Reading a binding site around an exposed tryptophan

What should a binder place against a tryptophan that lies open on a protein's surface, with a histidine and a phenylalanine close by? The target here is the bleomycin resistance protein from bacteria, which protects cells by sequestering the antibiotic bleomycin. The binder is a 90-residue minibinder. Every structure and every change in binding described below is computed; none has been measured.

Target sequence: MERIGLGHAVPVLRVRDADAAARFYVDHLGFARDWEHRFAPELPLYLQVVRGDCTLHLSEHEGDGTPHAAVWIAVDDVHALHADLHARGVDATVDEDAPGGATLTVEDPDGNQLRFCRPA
Starting binder sequence: SSLARFQGPNLTRAERQALLDEYSRAFQRFWGLFKRWKASGFRDRRLEGQADAALRDLRRYAAVVEAHPEIAINKRHLEEYIREFERERR

Folding the sequences together gives this model.
């Protein structure tokens, strides 16, 4: 009998305009658009973006996500990521003294926080 | 419909997006007929039958999408409109 295992979590982030949010994630955070879905032009857009092993959903749907969500994202080298994101126009700094180690926090246009840190 | 091309595993990114686009079009056919039936005061039996046929087609797309676990979309609006349609048919 196989033991019950959980897979990777996929955060669902609430956004006001998923096309605009996706452009931020692609242009500034180096994600790729993977797929998107809207039942009709006047209905909410739901969109998946990916970078490496990180998958996020960007949702315009009422009831998805929470206001000002925060997600913790593992990265092997926070300072290399900082340099990469700086080259993409992100003006964020590494907090060297954060609990749990050096942490780079980026806020998307809708107020969702991405907290990049090396796993312990 | 051309659903057979989406039945295999390992859809490309373009194929996944095409499937989702066809799913949306199937929904819009159902929803358009449902709205016309609603505008008739739910009295036009021909529109009701056409909406029901479109809903059956939409459910075939839904089943294909659900067979691809890499595509996890929010279906709340679909479910709301189907519930309203089924409720008004009684």
């Amino acid at each position: 009998m196989e033991r019950i295992g959980l897979g990777h979590a996929v955060p669902v982030l609430r956004v006001r305009d998923a096309d605009a949010a996706a452009r931020f994630y692609v242009d500034h955070l180096g994600f790729a658009r993977d797929w998107e879905h809207r039942f009709a032009p006047e209905l909410p857009l739901y969109l998946q973006v990916v970078r490496g092993d990180c998958t996020l959903h960007l949702s315009e749907h009422e009831g998805d996500g929470t206001p000002h969500a925060a997600v913790w994202i593992a990265v092997d080298d926070v300072h290399a990521l900082h340099a990469d994101l700086h080259a993409r126009g992100v003006d964020a700094t590494v907090d060297e003294d954060a609990p749990g180690g050096a942490t780079l926090t980026v806020e998307d246009p809708d107020g969702n926080q991405l907290r990049f840190c090396r796993p312990a | 419909s051309s659903l057979a091309r989406f039945q295999g595993p390992n859809l490309t990114r373009a194929e996944r997006q095409a499937l989702l686009d066809e799913y949306s079009r199937a929904f819009q056919r159902f929803w358009g007929l449902f709205k016309r039936w609603k505008a008739s005061g739910f009295r036009d039996r021909r529109l009701e039958g056409q909406a029901d046929a479109a809903l059956r087609d939409l459910r075939r797309y839904a089943a294909v999408v659900e067979a691809h676990p890499e595509i996890a979309i929010n279906k709340r609006h679909l479910e709301e409109y189907i519930r309203e349609f089924e409720r008004e048919r009684r």

The tryptophan is target W35. Around it lie D34, E36, H37 and Y46 on strands, and F39 to P44 and H61 to D64 on loops. The starting binder covers this surface with helix 2, the loop before helix 4, and helix 4 itself. Each variant below is built on the best design so far and replaces it only if binding is predicted to improve; otherwise its substitutions are dropped.

1. Q: Binder L20, on helix 2, rests against target W35 and H37. Binder L78, on helix 4, touches target F39. What happens with L20A and L78Q together? A: The variant is predicted to destabilize the complex by a large margin. The model finds no trustworthy placement, so new contacts cannot be read. A likely reason is lost greasy surface, since alanine is smaller than leucine and glutamine is polar, but the two effects cannot be separated.

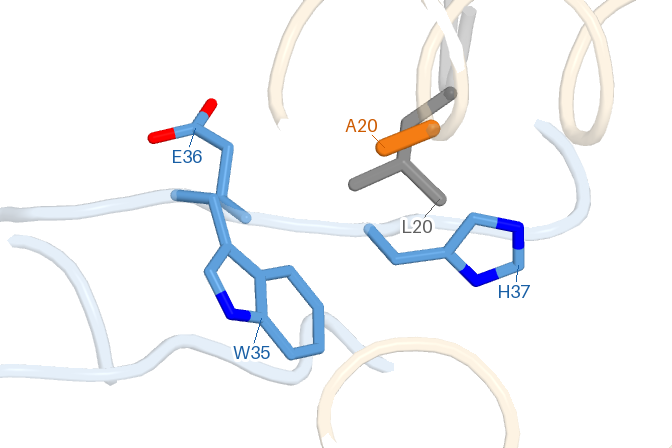
The L20A substitution near target W35, E36 and H37, with the old side chain in gray, the new one in orange and the target in blue. Throughout, dashed lines are the polar contacts of just the one model drawn; only those that persist from model to model count as bonds in the text.

2. Q: Now L20 becomes threonine, L20T, and binder H77 on helix 4, which touches target L43 and P44, becomes isoleucine, H77I. Is threonine a fair trade for leucine? A: Predicted affinity falls sharply. T20 still touches target W35 and H37 and adds hydrogen bonds to W35 and to the backbone of E36. I77 keeps its neighbors, but binder Y23 loses H37 and N74 loses its hydrogen bond to H61. Perhaps the added polar bonds do not repay the smaller greasy surface.

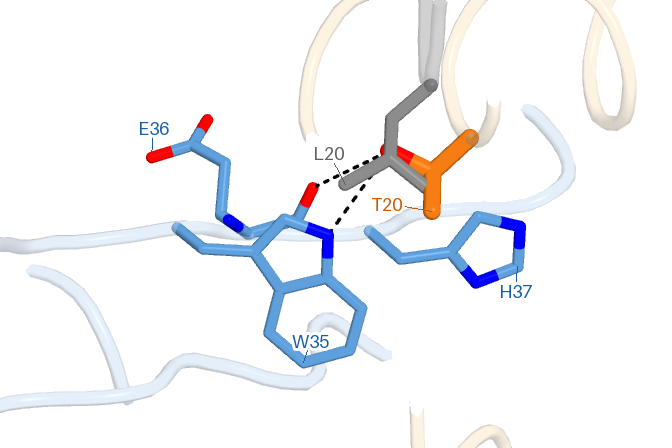
The L20T substitution near target W35, E36 and H37.

3. Q: Four substitutions come at once: Y23R, S24Y, K35I and E70A. Binder Y23 lies on target H37 and F39. S24 hydrogen-bonds to H37 and to the backbone of R38, and also touches F39. K35 only grazes E42, and the backbone of E70 hydrogen-bonds to W35. Can the site absorb all four? A: The variant is expected to reduce affinity greatly, and its pose is too uncertain to interpret. One plausible factor is the loss of an aromatic ring at position 23, though any of the four could be responsible.

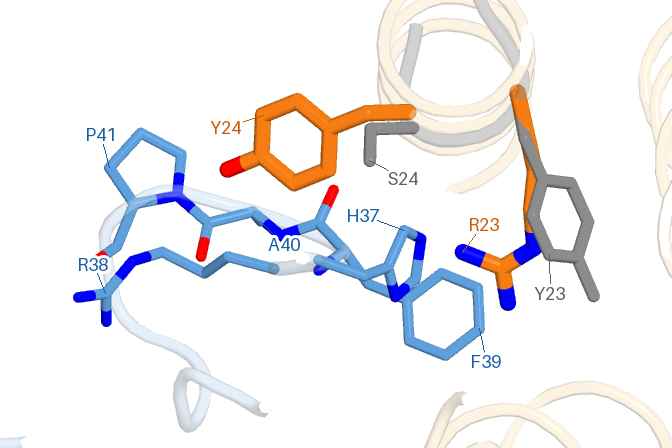
The S24Y and Y23R substitutions laid onto the earlier design's pose, near target H37, R38, F39, A40 and P41.

4. Q: S24 is tried again, this time as S24I, alongside L78S on helix 4, where the leucine touches target F39. Does a greasy residue suit position 24? A: This pair is predicted to destabilize the complex strongly. I24 touches target H37 and F39 without the serine's hydrogen bonds, and S78 still reaches F39. Binder R13, W31 and K35 gain polar or charged contacts, while Y23 loses H37 and both Q28 and W31 lose A40. Isoleucine's bulk may push neighbors aside, but L78S may contribute.

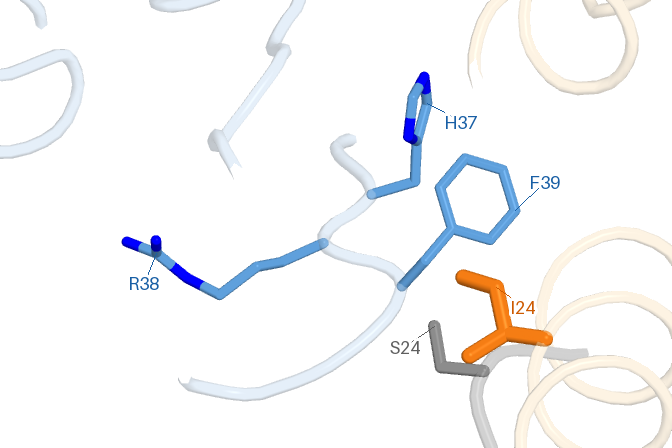
The S24I substitution near target H37, R38 and F39.

5. Q: The next variant combines R13K, I71R, N74H and L78K. Binder R13 forms a salt bridge with target D34, I71 touches W35, N74 meets Y46, H61 and D64, and L78 touches F39. What do three new basic side chains and a histidine do? A: Predicted affinity stays about the same, so the best design so far is kept. K13 still touches D34 and hydrogen-bonds to the backbone of R33, and K78 keeps F39, but R71 and H74 hold no steady contact. Binder K35 and R76 gain salt bridges with E42 and D64, which may offset the losses.

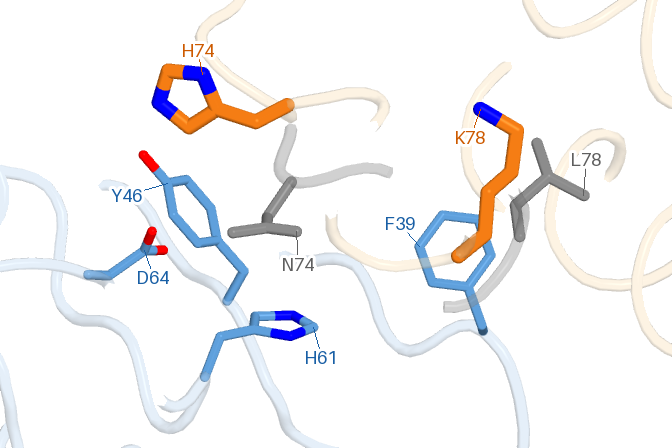
The N74H and L78K substitutions near target F39, Y46, H61 and D64.

6. Q: Binder R16, on helix 2, forms a salt bridge with target D34, and S24 still has its hydrogen bonds to H37 and the backbone of R38. What if both polar residues become apolar, as R16V and S24A? A: The variant is predicted to stabilize the complex, and V16 and A24 carry forward in the new best design so far. V16 now lies against W35, A24 keeps only F39, and binder I73 gains Y46. Valine's apolar surface probably suits the tryptophan, though the share owed to A24 is unknown.

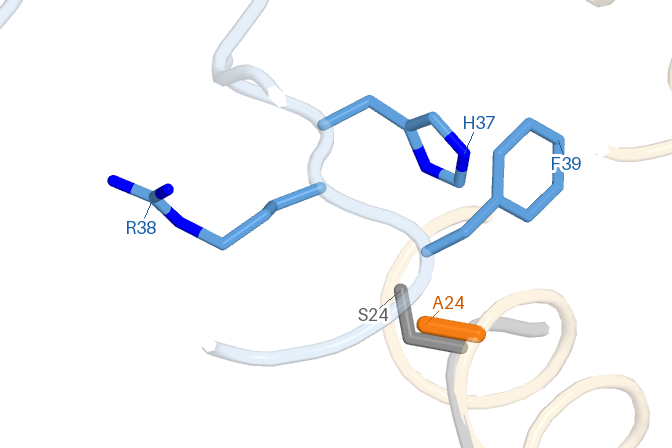
The S24A substitution near target H37, R38 and F39.

7. Q: Attention moves to the loop and helix 4 with A72R, I73F, H77D and L78K. Binder A72 sits lightly near target W35, Y46 and H57; I73 touches W35, H37 and Y46; H77 touches L43 and P44; L78 touches F39. Which way does binding go? A: It is expected to enhance affinity, and all four substitutions join the best design so far. F73 keeps its old contacts and adds F39. R72 still touches only lightly, D77 keeps L43 but not P44, K78 keeps F39, and N74 loses its hydrogen bond to H61. The larger aromatic ring at 73 is a likely contributor, not a proven one.

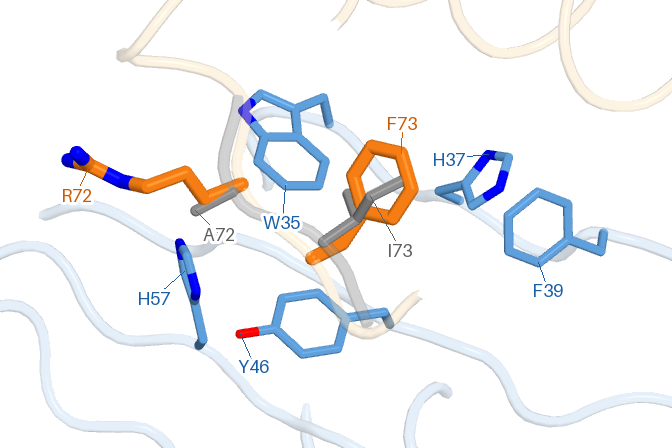
The I73F and A72R substitutions near target W35, H37, F39, Y46 and H57.

8. Q: Next come F27N, D77E, K78E and Y81V. Binder F27 lies on target F39 and L43, D77 and Y81 touch L43, and K78 touches F39. Can this end of the site do with less aromatic surface? A: Predicted affinity drops by a wide margin. N27 keeps F39 but loses L43, and V81 touches F39 instead of L43. E77 gains P44 and a hydrogen bond to H61, and E78 stays on F39. Elsewhere, Y23 and A24 lose F39 and L20 loses H37. Small, polar asparagine probably fits this greasy patch poorly, but four changes are mixed here.

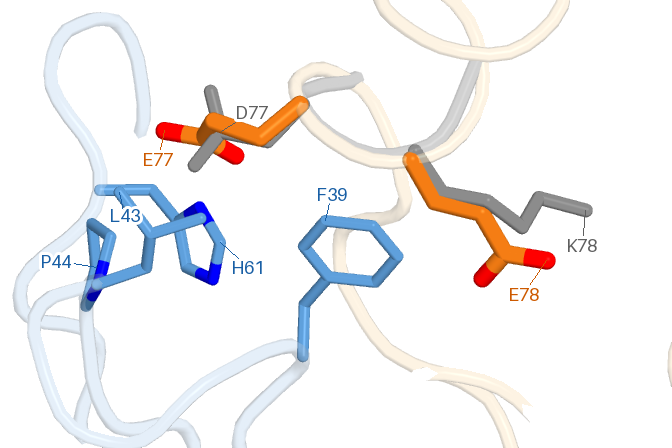
The D77E and K78E substitutions near target F39, L43, P44 and H61.

9. Q: A gentler change at the same helix 2 position is F27Y, paired with N74S in the loop. Binder N74 touches target Y46, H61 and D64 and hydrogen-bonds to D64. Does one added hydroxyl matter? A: The pair is predicted to destabilize the complex, again by a large amount. Yet Y27 keeps both F39 and L43, and S74 keeps Y46, H61 and its hydrogen bond to D64. Binder D77 does lose L43, but these contacts hardly explain so large a fall.

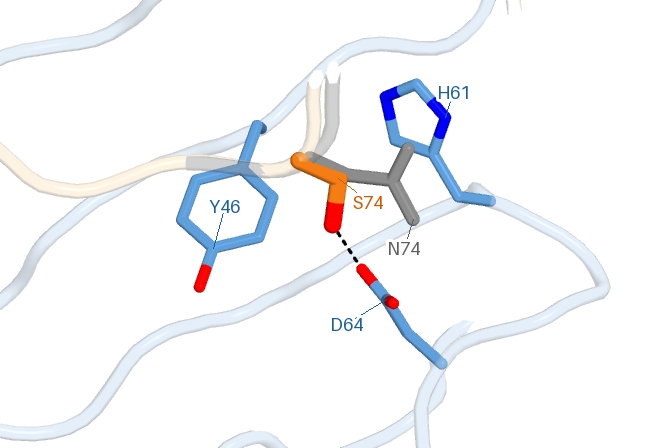
The N74S substitution near target Y46, H61 and D64.

10. Q: The variant V16M, Q17H, E70F and N74Q spans helix 2 and the loop. Binder V16 touches target W35, the side chain of Q17 hydrogen-bonds to the backbone of E36, E70 is only lightly in contact with W35 and Q48, and N74 holds Y46, H61 and D64. Do larger side chains help? A: The combination is expected to reduce affinity severely. M16 stays on W35, H17 touches W35 and hydrogen-bonds to the backbone of D34 instead, F70 adds little, and Q74 keeps its hydrogen bond to D64. Binder K35 loses its salt bridge with E42, a possible part of the cost.

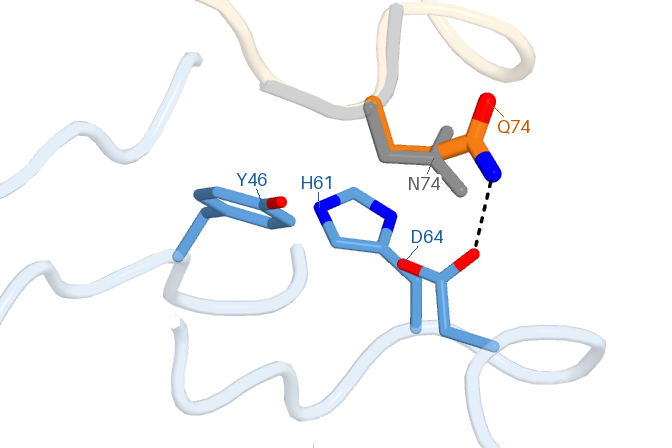
The N74Q substitution near target Y46, H61 and D64.

11. Q: Aromatic residues are now moved around the loop: R72W, F73T and K75W, with Y81F on helix 4. Binder F73 touches target W35, H37, F39 and Y46; R72 sits lightly nearby; K75 touches F39; Y81 touches L43. Can two tryptophans cover for the lost phenylalanine? A: Predicted affinity falls, though less drastically than in several earlier variants. W72 reaches Y46, W75 touches H37 and F39, and F81 keeps L43, but T73 no longer reaches F39. Threonine's smaller surface is a reasonable suspect.

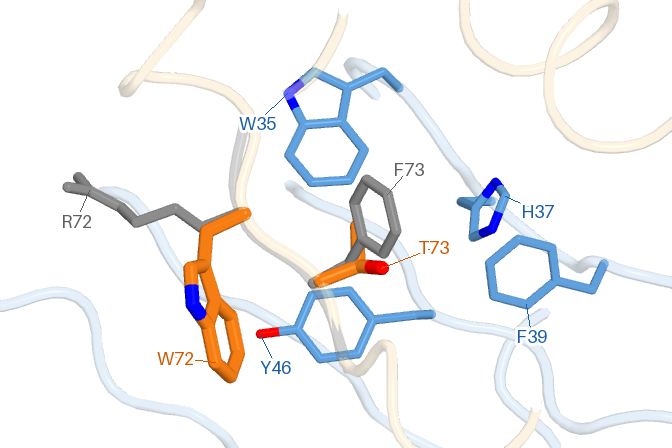
The F73T and R72W substitutions near target W35, H37, F39 and Y46.

12. Q: Two neighboring loop residues change, I71H and R72Y. Both binder residues make only light contact, I71 with target W35, and R72 with W35, Y46 and H57. How much can such marginal positions matter? A: A great deal, it seems: the variant is predicted to destabilize the complex strongly. H71 has no steady contact, while the backbone of Y72 hydrogen-bonds to Y46. Binder D77 gains P44, but F73 loses F39 and N74 loses Y46. The new residues may disturb the loop that positions F73.

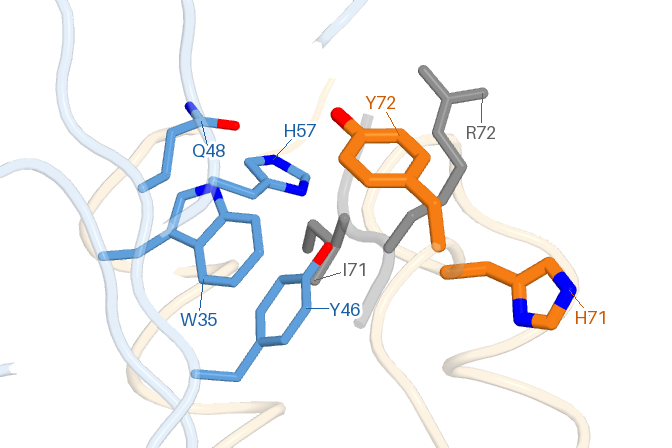
The R72Y and I71H substitutions near target W35, Y46, Q48 and H57.

13. Q: On helix 2, the side chain of binder Q28 hydrogen-bonds to the backbone of target F39 and touches A40, while W31 covers A40, E42 and L43. What if both become isoleucine, Q28I and W31I? A: Predicted affinity falls steeply, and no reliable pose emerges. Isoleucine cannot make the glutamine's side-chain hydrogen bond and is smaller than tryptophan, so either change could hurt.

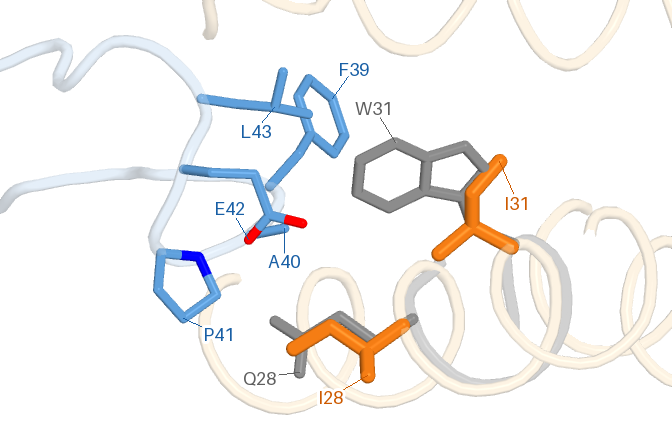
The Q28I and W31I substitutions laid onto the earlier design's pose, near target F39, A40, P41, E42 and L43.

14. Q: Charge is the theme of R13M, K35E and N74D, joined by F73Y. Binder R13 and K35 form salt bridges with target D34 and E42, N74 hydrogen-bonds to D64, and F73 touches W35, H37, F39 and Y46. Will the site accept these? A: The variant is expected to reduce affinity by a large margin, with its placement unresolved. Added negative charge near the acidic E42 and D64 probably repels, though F73Y cannot be cleared of blame.

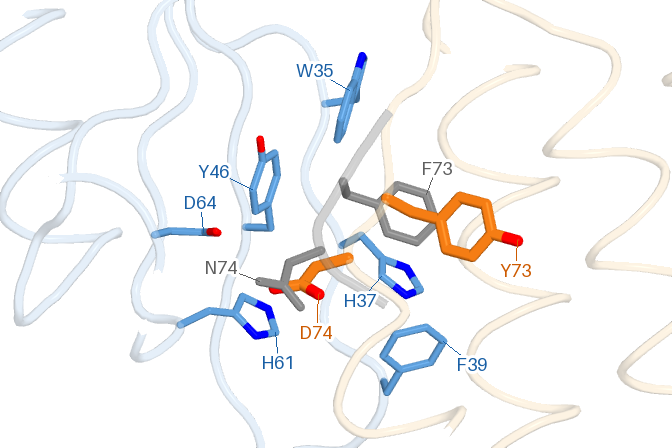
The F73Y and N74D substitutions laid onto the earlier design's pose, near target W35, H37, F39, Y46, H61 and D64.

15. Q: Binder A24 touches target F39, and N74 still holds Y46, H61 and D64. What do A24W and N74K do? A: They are predicted to destabilize the complex greatly, and the model cannot place the variant dependably. Tryptophan is far bulkier than alanine and may not fit on this face of helix 2, but the lysine's effect is not isolated.

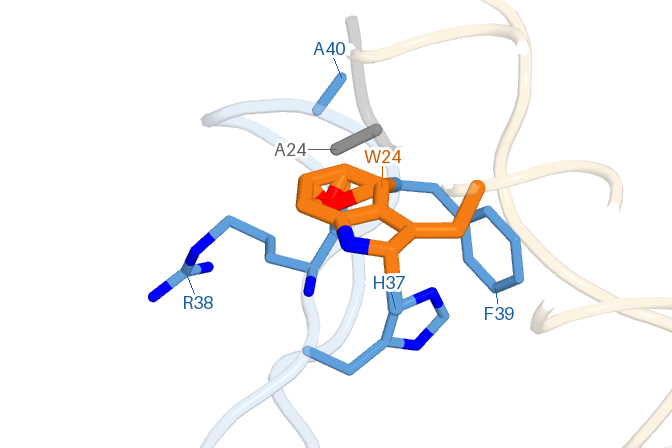
The A24W substitution near target H37, R38, F39 and A40.

16. Q: Three helix 2 substitutions, A24G, F27Y and Q28V, join R72W in the loop. Binder A24 touches target F39, F27 touches F39 and L43, Q28 hydrogen-bonds to the backbone of F39, and R72 is a light neighbor of W35, Y46 and H57. Are these small changes harmless together? A: Predicted affinity collapses, and the contacts are too uncertain to read. Valine cannot replace glutamine's side-chain hydrogen bond, which may be one cause among four.

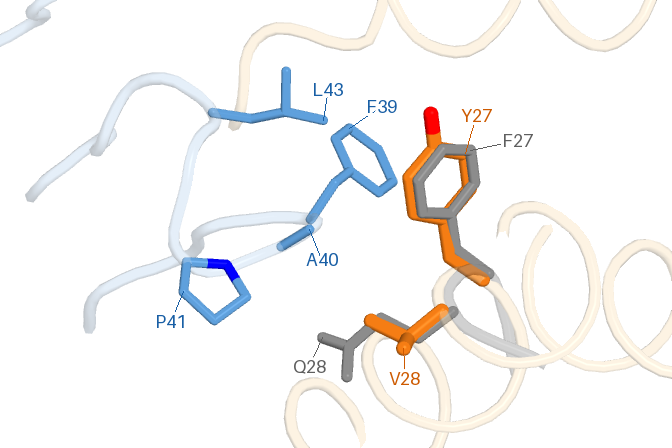
The Q28V and F27Y substitutions laid onto the earlier design's pose, near target F39, A40, P41 and L43.

17. Q: Methionine is closer to glutamine in length, so Q28M is tried with D77S on helix 4. Binder Q28 still has its hydrogen bond to the backbone of target F39 and its contact with A40, and D77 touches L43. Is length enough? A: Apparently not: the variant is expected to reduce affinity strongly, without a dependable pose. Methionine also lacks the polar group for that hydrogen bond, though D77S may share the blame.

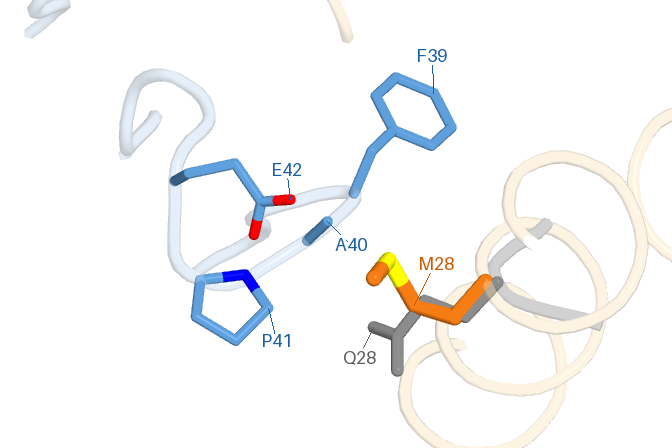
The Q28M substitution laid onto the earlier design's pose, near target F39, A40, P41 and E42.

The overall best is the design from the seventh variant, which carries R16V, S24A, A72R, I73F, H77D and L78K. Its predicted affinity is far above that of the starting design.

Final binder sequence: SSLARFQGPNLTRAEVQALLDEYARAFQRFWGLFKRWKASGFRDRRLEGQADAALRDLRRYAAVVEAHPEIRFNKRDKEEYIREFERERR

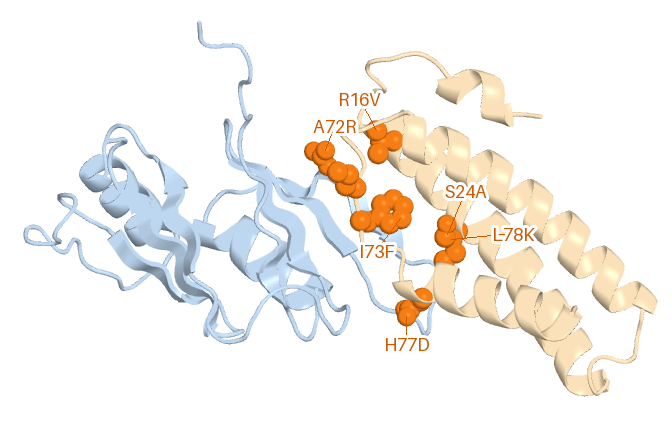
The whole final complex, with the target in pale blue, the binder in pale orange and the side chains that differ from the start as orange spheres.

What does this target want from a binder? The predictions favor apolar side chains over the exposed W35: leucine at binder position 20 and valine at 16. They favor phenylalanine at 73, where it meets W35, H37, F39 and Y46, and aromatic residues at 23, 27 and 31 along H37, F39 and L43. Position 24 seems to want something small: alanine appears in an improved design, while isoleucine, tyrosine, tryptophan and even glycine appear only in much weaker ones.

Polar groups matter at particular places. Glutamine at 28 looks valuable, since isoleucine, valine and methionine all accompany large losses. Asparagine at 74 is the safest choice seen beside H61 and D64. Basic residues suit the acidic D34 and E42, from positions 13 and 35, and lysine is well tolerated at 78 beside F39.

The predictions advise against shrinking the greasy contacts, crowding position 24, or adding negative charge near E42 and D64. Most substitutions were tested in combination, so these are leanings to test one at a time, not settled rules.